The binder covers a surface of a GyrI-like domain-containing protein from a Rhizobiaceae bacterium, where helices flank strands that carry aromatic side chains. Nonpolar patches lie alongside charged groups, and loops complete the rim.

Target sequence: MCLMCGDATLDHAFGLTERPAHRLAGRFWSGTFEEAAKGALHPLIEAAKELSARSADLWKSPIVGLTWNDRPDDFRYFVGIETEHSAVGFDQLDVPEMQCAGLWHAPGAGTVVESYGRLMRGLKEAGIARDQSFCDQREEYPPDIDLTAPPSLRLLLPVRR

The starting binder is a 63-residue minibinder: MKTEEELIEIAKKILKEYFDEDTELLAGFFKKDGTPASIVVRDEDGNIYFSPAPDDVEITIIR

Folding the sequences together gives this model.
């Protein structure tokens, strides 16, 4: 069952969901927030799209982006797809089981930053604490994401149970 | 064409509307038409929030 298909309850509103432990095939990147904002991540996301297109799985994995925000100026990023299969030229990353708070962002909802604001407000109102033990943020992109258009994506923040 | 001062005010408005008063604006990223694409903020606990989601960014304001 694909990660995107099971989360209808998170489509437009703040909600909690679970992600089982899983394995990603993908690539790491590090750099500045400005570099990322200006498209430095696009080649990595395109590589994940290509890997998804070649997958033997009947269901297309979302493209999963993970971030570690270590410094005020820069961060580390991993982007890939869920698969048990190794792929030449890609790293594997084991992701632990996690509970996440999240919502679906679509271009009609405004900017991505406004949607993060709504998500953070939801955490505060619910009294939910972040769990940053593995990563700071998780994003899930449609496997056919168009990087030249306003994005649609699932925004997730790992949280404590 | 929006000035840098106008762009900073747009970013501060988003900060004020969606985040706590103690949250510091570190950077703003804007599309060519001056609409915000993303901001980088730090909360009172030192956590940094930034969306790496793809967007069409033309203008950067650093604080």
């Amino acid at each position: 069952m694909c990660l995107m298909c099971g989360d209808a309850t998170l489509d437009h509103a703040f909600g909690l969901t679970e992600r089982p432990a899983h394995r990603l095939a993908g690539r790491f990147w590090s750099g500045t927030f400005e570099e990322a904002a200006k498209g430095a991540l696009h080649p990595l996301i395109e590589a994940a799209k290509e890997l998804s297109a070649r997958s033997a799985d009947l269901w297309k994995s979302p493209i999963v982006g993970l971030t570690w925000n270590d410094r005020p100026d820069d961060f580390r990023y991993f982007v890939g797809i869920e698969t048990e299969h190794s792929a030449v030229g890609f790293d594997q990353l084991d992701v632990p089981e996690m509970q996440c708070a999240g919502l679906w962002h679509a271009p009609g909802a405004g900017t991505v930053v406004e949607s993060y604001g709504r998500l953070m407000r939801g955490l505060k109102e619910a009294g939910i604490a972040r769990d940053q033990s593995f990563c700071d943020q998780r994003e899930e992109y449609p496997p056919d994401i168009d990087l030249t258009a306003p994005p649609s994506l699932r925004l997730l923040l790992p949280v404590r149970r | 064409m929006k000035t840098e001062e106008e762009l900073i005010e747009i970013a501060k408005k988003i900060l004020k509307e969606y985040f706590d008063e103690d949250t510091e604006l570190l950077a703003g990223f804007f599309k060519k038409d001056g609409t915000p694409a993303s901001i980088v903020v730090r909360d009172e606990d030192g956590n940094i929030y930034f969306s790496p989601a793809p967007d069409d960014v033309e203008i950067t304001i650093i604080r």

All structures and binding outcomes here come from computation, and none from experiment. Each design mutates the working design, the best binder so far, and is compared with it.

## Design 1: Leu26Glu

Leu26Glu is predicted to be harmless, though no improvement. Leucine, on the binder's first strand, only grazes the target's Pro72, and glutamate finds no lasting partner. The position probably tolerates a charge because it is peripheral. The working design keeps leucine.

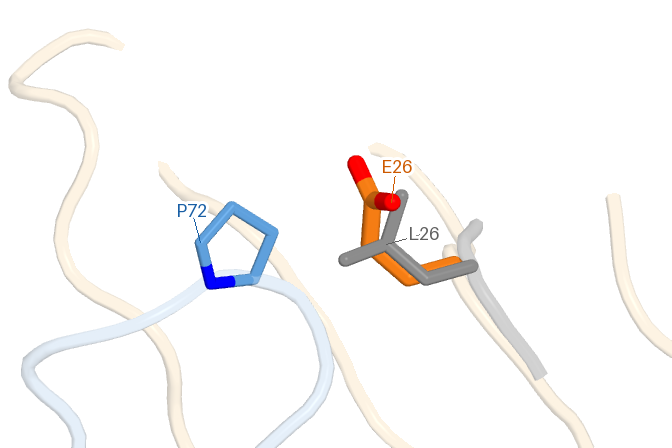
Leu26Glu near Pro72, with the old side chain in gray, the new one in orange and the target in blue. Only one of the repeated predictions is pictured each time, with dashes for its possible hydrogen bonds; the text goes by what most predictions agree on, which may be fewer bonds.

## Design 2: Pro36Thr and Val57Ser

Pro36Thr with Val57Ser comes out about level in the prediction. Both loop positions loosen their hold: threonine only brushes the target's Thr111, and serine gives up valine's contact with target Ala37. New contacts from binder Asp56, Ile59 and Ile61 may compensate. Neither mutation is kept.

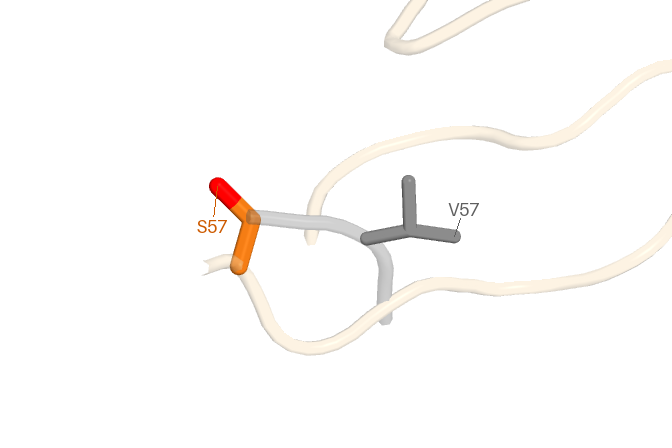
Val57Ser, with the old binder laid onto the new pose and no target residue near enough to draw.

## Design 3: Pro54Gln

Pro54Gln is favored by the calculation. The loop proline rests against the target's His42, Ile45, Ile145 and Leu147, whereas glutamine only skims Ala37, His42 and Pro151. Binder Phe19 gains target Tyr116, but the contacts do not readily explain the improvement. Removing proline's ring may let the loop settle more comfortably. This becomes the working design.

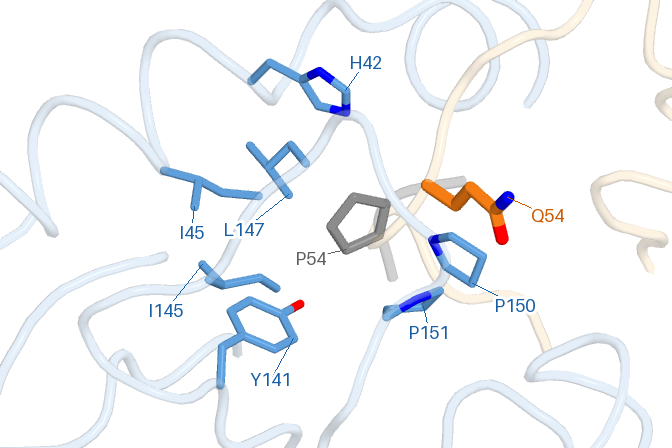
Pro54Gln among the target's His42, Ile45, Ile145, Leu147 and neighboring residues.

## Design 4: Phe19Gln and Val57Thr

Phe19Gln with Val57Thr underperforms badly in silico. The binder's Phe19 lies across Val113, Tyr116 and Gly117 on a target helix, and glutamine reaches only Gly117. Thr57 weakens the contact with target Ala37, while binder Glu17 ends up near the like charge of target Glu114. Losing nonpolar cover is a plausible cause, though the mutations cannot be judged separately. Both are dropped.

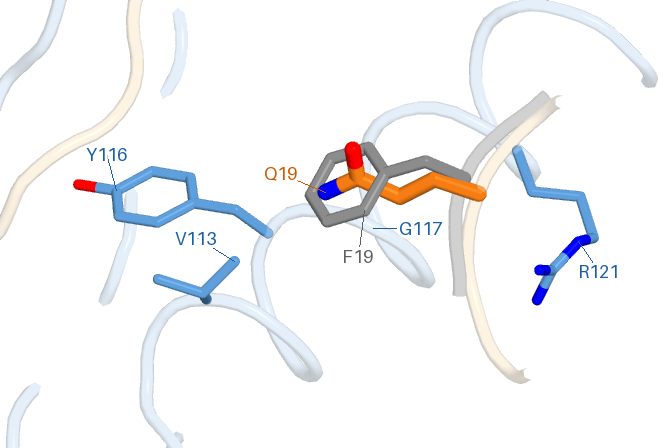
Phe19Gln beside the target's Val113, Tyr116, Gly117 and Arg121.

## Design 5: Tyr49Ile

Tyr49Ile is strongly disfavored by the calculation. From the binder's third strand, tyrosine leans against the target's Tyr116 and Met120 and hydrogen bonds to Arg130. With isoleucine, no reliable binding arrangement is predicted. The shorter side chain has neither ring nor hydroxyl, so it presumably cannot serve both the nonpolar patch and the arginine. Tyrosine stays.

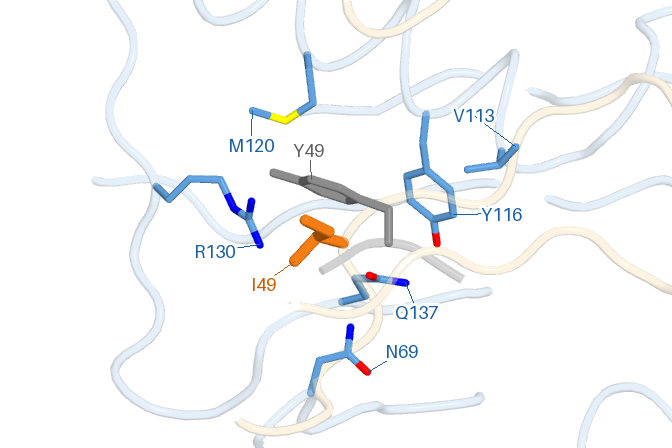
Tyr49Ile laid onto the earlier design's pose, near the target's Tyr116, Met120 and Arg130.

## Design 6: Tyr49Ile and Gln54Pro

Tyr49Ile with Gln54Pro also comes out far behind in the prediction. The model again cannot place the binder with any certainty, so restoring the original loop proline does not make up for the missing tyrosine. Tyr49Ile alone has the same effect, and little can be inferred about position 54. The working design stands.

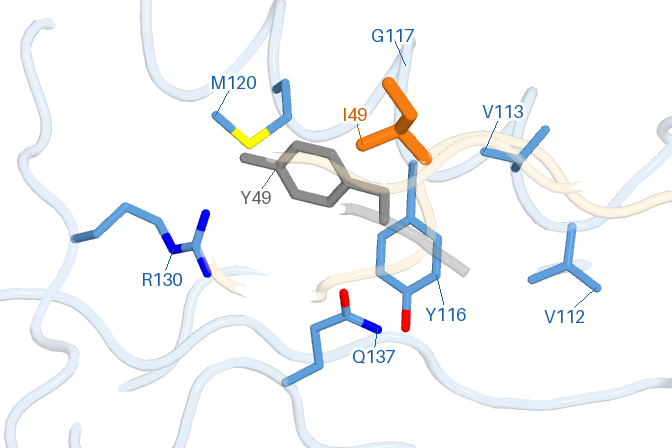
Tyr49Ile on the earlier design's pose, with target residues including Val113, Tyr116, Met120 and Arg130.

## Design 7: Tyr18Lys and Phe50Leu

Tyr18Lys with Phe50Leu is predicted to be very harmful. On the binder's helix, lysine retains tyrosine's contact with target Glu114 but loses Arg118 and a backbone hydrogen bond to Arg121. In the loop, leucine still meets the target's Phe33 and Phe75, but gives up Ala36, Ala37 and a backbone hydrogen bond to Gln137. A positive charge near arginines or an underfilled pocket could each be responsible. Neither mutation is retained.

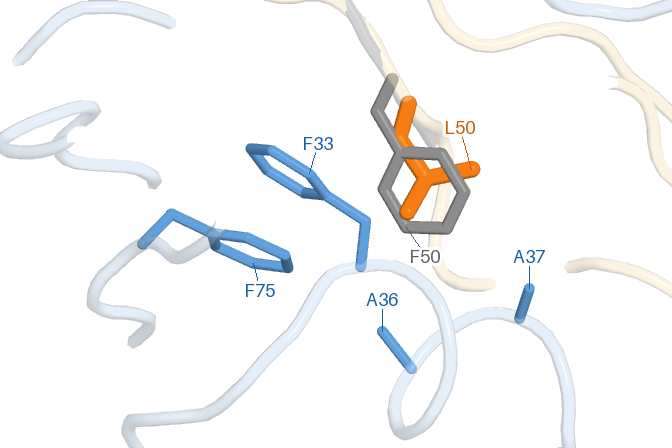
Phe50Leu among the target's Phe33, Ala36, Ala37 and Phe75.

## Design 8: Ile14Leu and Phe29Tyr

Ile14Leu with Phe29Tyr underperforms in silico. Leucine, in the binder's helix, touches target Glu114 just as isoleucine does. Tyrosine, on the first strand, adds a hydrogen bond to the backbone of target Glu34 but loses contact with Phe33. The new bond may not repay the cost of taking a hydroxyl out of water, although the leucine could also contribute. The pair is discarded.

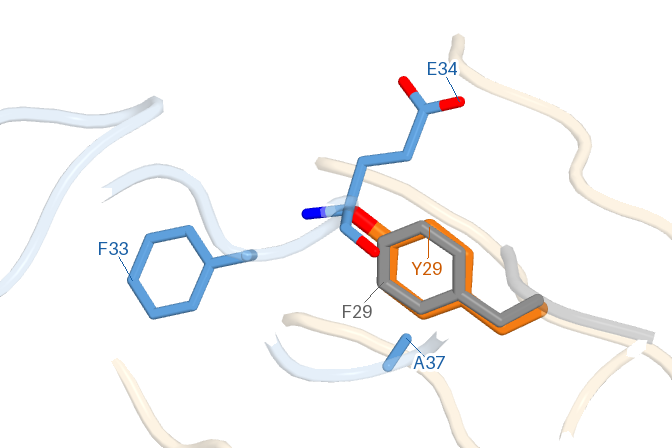
Phe29Tyr next to the target's Phe33, Glu34 and Ala37.

## Design 9: Pro36Leu

Pro36Leu is disfavored by the calculation. Both side chains touch the target's Thr111, so the contacts offer no explanation. The larger leucine may sit less well in this binder loop, given that the smaller threonine is tolerated alongside Val57Ser. Proline remains.

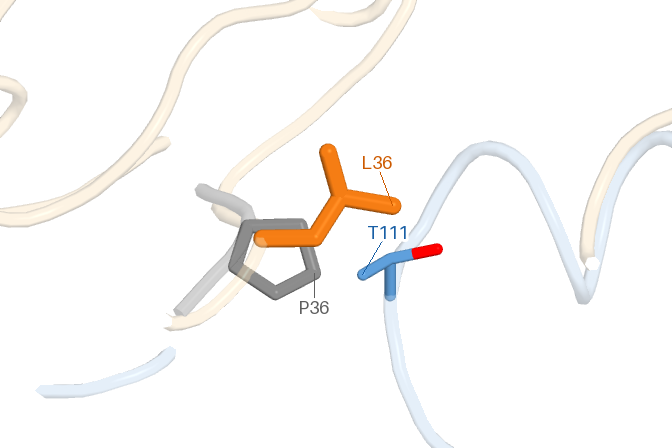
Pro36Leu beside the target's Thr111.

## Design 10: Ala53Ser

Ala53Ser comes out behind in the prediction. The loop alanine nestles against the target's Tyr141 and Pro151, while serine keeps only Tyr141, and several contacts shift elsewhere. A methyl group probably suits the space by these rings better than a polar hydroxyl. The working design keeps alanine.

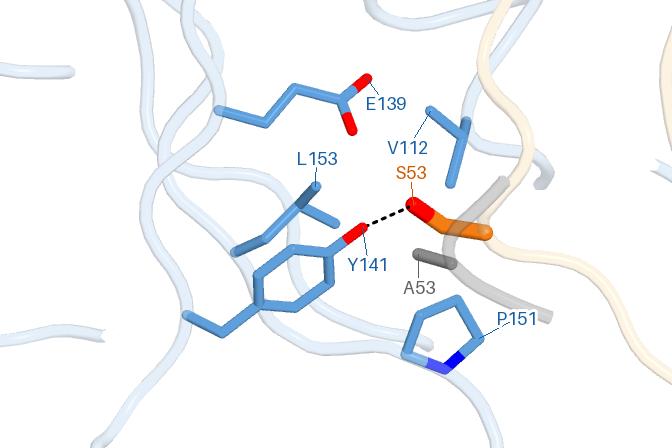
Ala53Ser with the target's Val112, Glu139, Tyr141, Pro151 and Leu153.

## Design 11: Pro52Phe

Pro52Phe is predicted to be harmful. The loop proline sits against the target's Leu41 and Tyr77, and phenylalanine adds Ala36 and Phe75. Touching more of the target need not mean fitting better: the bulky ring may crowd the pocket, or the loop may need proline's rigidity. The mutation is not carried forward.

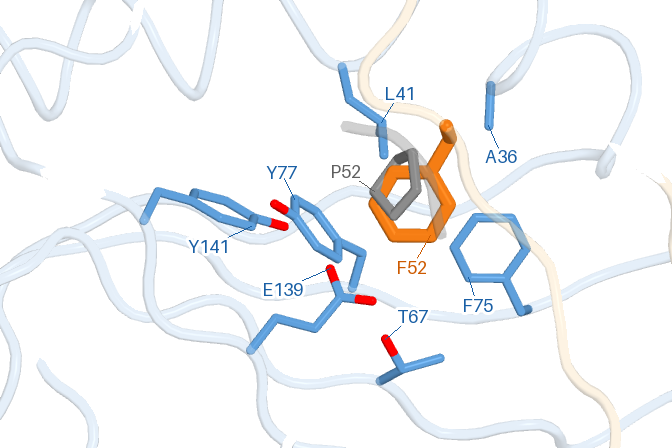
Pro52Phe in the space around the target's Ala36, Leu41, Phe75 and Tyr77.

## Design 12: Ser51Thr

Ser51Thr underperforms by a wide margin in silico. Threonine preserves the loop serine's contact with target Val112 and its hydrogen bond to Glu139, and also reaches Tyr116. These contacts do not account for so large a penalty. The extra methyl may crowd a tight site or strain the binder's backbone. Serine is retained.

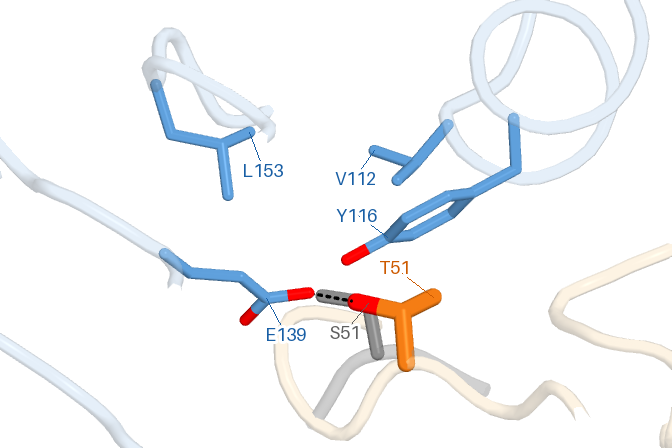
Ser51Thr among the target's Val112, Tyr116, Glu139 and Leu153.

## Design 13: Pro52Tyr

Pro52Tyr is disfavored by the calculation. Tyrosine makes only glancing contact with the target's Phe33, Leu41 and Glu139, giving up proline's firmer seat against Leu41 and Tyr77. Two aromatic replacements with different contacts both fall behind, which suggests that proline's compact shape or backbone constraint is what matters. The working design is unchanged.

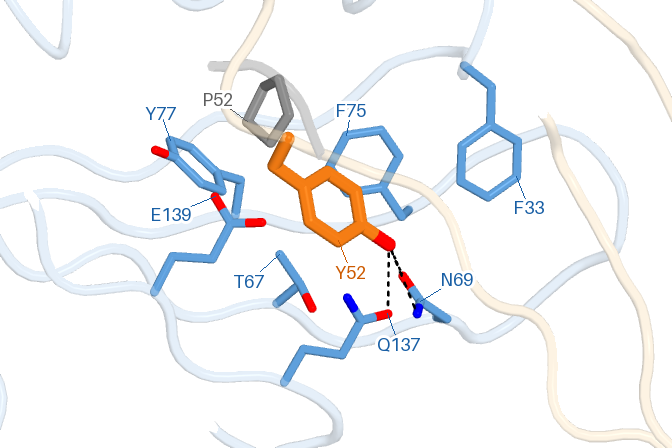
Pro52Tyr near target residues including Phe33, Phe75, Tyr77 and Glu139.

## Design 14: Ile39Phe

Ile39Phe outperforms the working design in silico. Isoleucine, on the binder's second strand, touches the target's Val113, and phenylalanine spans both Val113 and Thr111. Binder Tyr18 also gains target Gly117, while Phe19 loses Tyr116. The broad ring probably covers more nonpolar surface at the start of this target helix. Phe39 joins Gln54 in the working design.

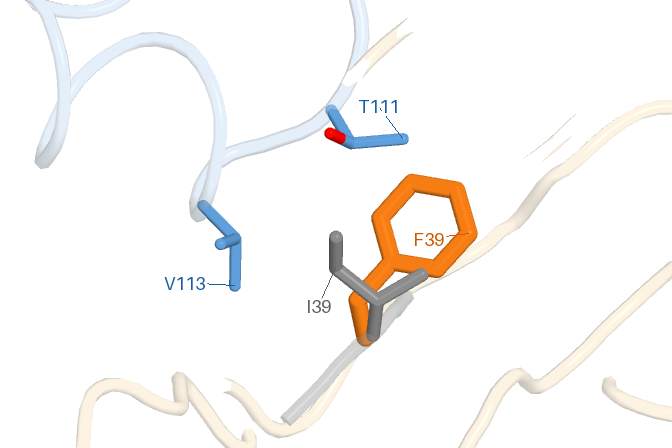
Ile39Phe against the target's Thr111 and Val113.

## Design 15: Asn47Asp and Tyr49Leu

Asn47Asp with Tyr49Leu comes out far behind in the prediction. The mutations alter two residues of the binder's third strand that hydrogen bond to the target, Asn47 to Gln132 and Tyr49 to Arg130, and the modelled complex becomes too uncertain to read. The resemblance to Tyr49Ile points to the lost tyrosine, but the aspartate's part is unresolved. Both are set aside.

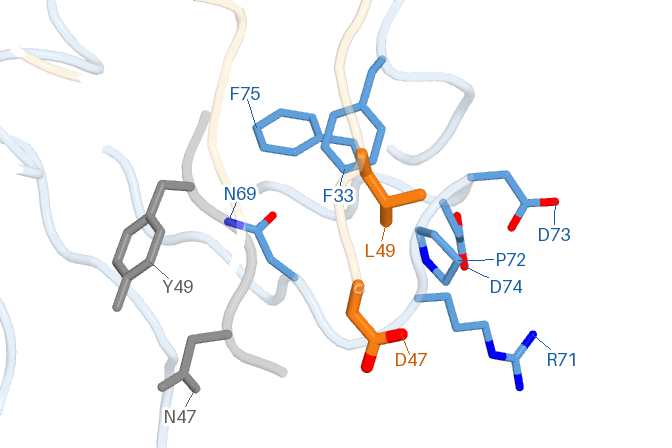
Tyr49Leu and Asn47Asp laid onto the earlier design's pose, near target residues including Phe33, Asn69, Arg71 and Asp73.

## Design 16: Tyr18His and Ala37Val

Tyr18His with Ala37Val is predicted to be helpful. Histidine keeps tyrosine's contacts with the target's Glu114, Gly117 and Arg118, but hydrogen bonds to Glu114 instead of Arg118. The binder's residue 37, on its second strand, only brushes target Thr111 before and after. Histidine may suit the glutamate, and valine may steady the strand, so neither can take sole credit. Both enter the working design.

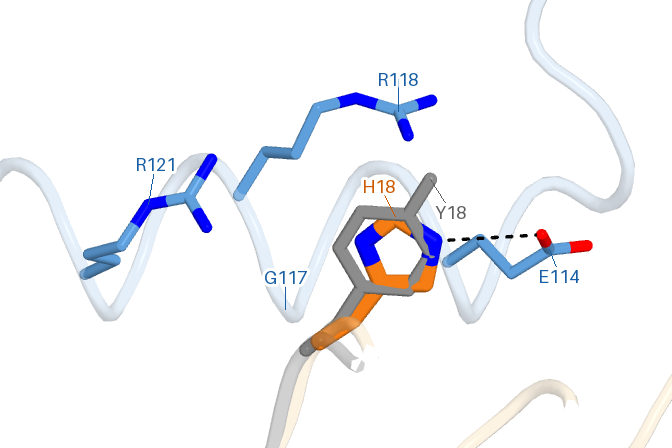
Tyr18His beside the target's Glu114, Gly117, Arg118 and Arg121.

## Design 17: Thr60Val

Thr60Val makes little difference to the calculation. On the binder's fourth strand, the similarly shaped valine keeps threonine's contact with target Glu34 and adds Lys38. Neither the hydroxyl nor the added contact seems to count for much. Threonine stays.

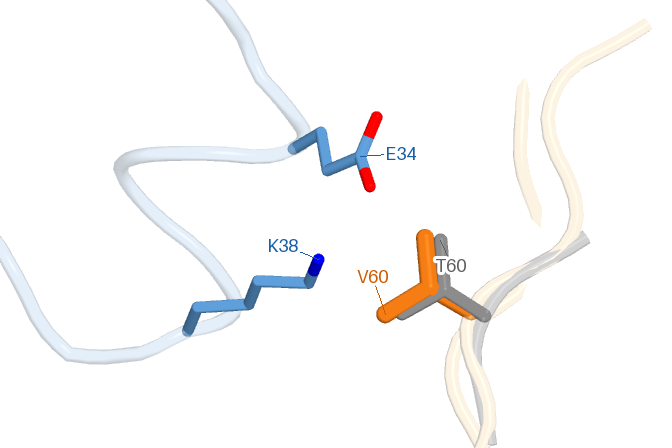
Thr60Val next to the target's Glu34 and Lys38.

## The resulting binder

Design 16 is the best overall, carrying Tyr18His, Ala37Val, Ile39Phe and Pro54Gln. It comes out far ahead of the starting binder in the prediction, and its interface is modelled with confidence.

Final sequence: MKTEEELIEIAKKILKEHFDEDTELLAGFFKKDGTPVSFVVRDEDGNIYFSPAQDDVEITIIR

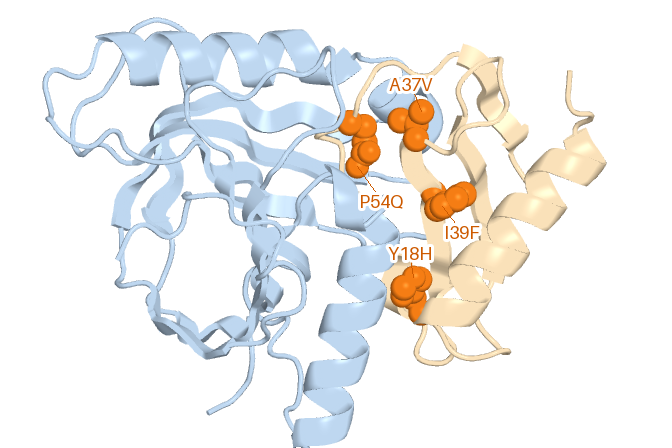
The whole final complex, with the target in pale blue, the binder in pale orange and the side chains that differ from the start as orange spheres.

The predictions favor a closely fitted core at binder positions 49 to 53. Position 49 calls for tyrosine, reaching the target's Tyr116, Met120 and Arg130, and Phe50 fills the space by target Phe33 and Phe75, although it is never varied alone. Small residues are preferred next: Ser51 bonding to target Glu139, Pro52 against Leu41 and Tyr77, and Ala53 beside Tyr141. Glutamine is favored over proline at position 54.

Along the target helix, the calculations favor phenylalanine at 39 over Thr111 and Val113. Evidence from paired mutations also supports phenylalanine at 19, and histidine at 18 facing Glu114, together with valine at 37. Positions 26 and 60 appear more forgiving.

The changes predicted to be worth avoiding are aliphatic replacements for Tyr49, extra bulk at 51 or 52, serine at 53 and leucine at 36. In these models, an added contact is no guarantee of improvement, and the core loop is best left with its small side chains.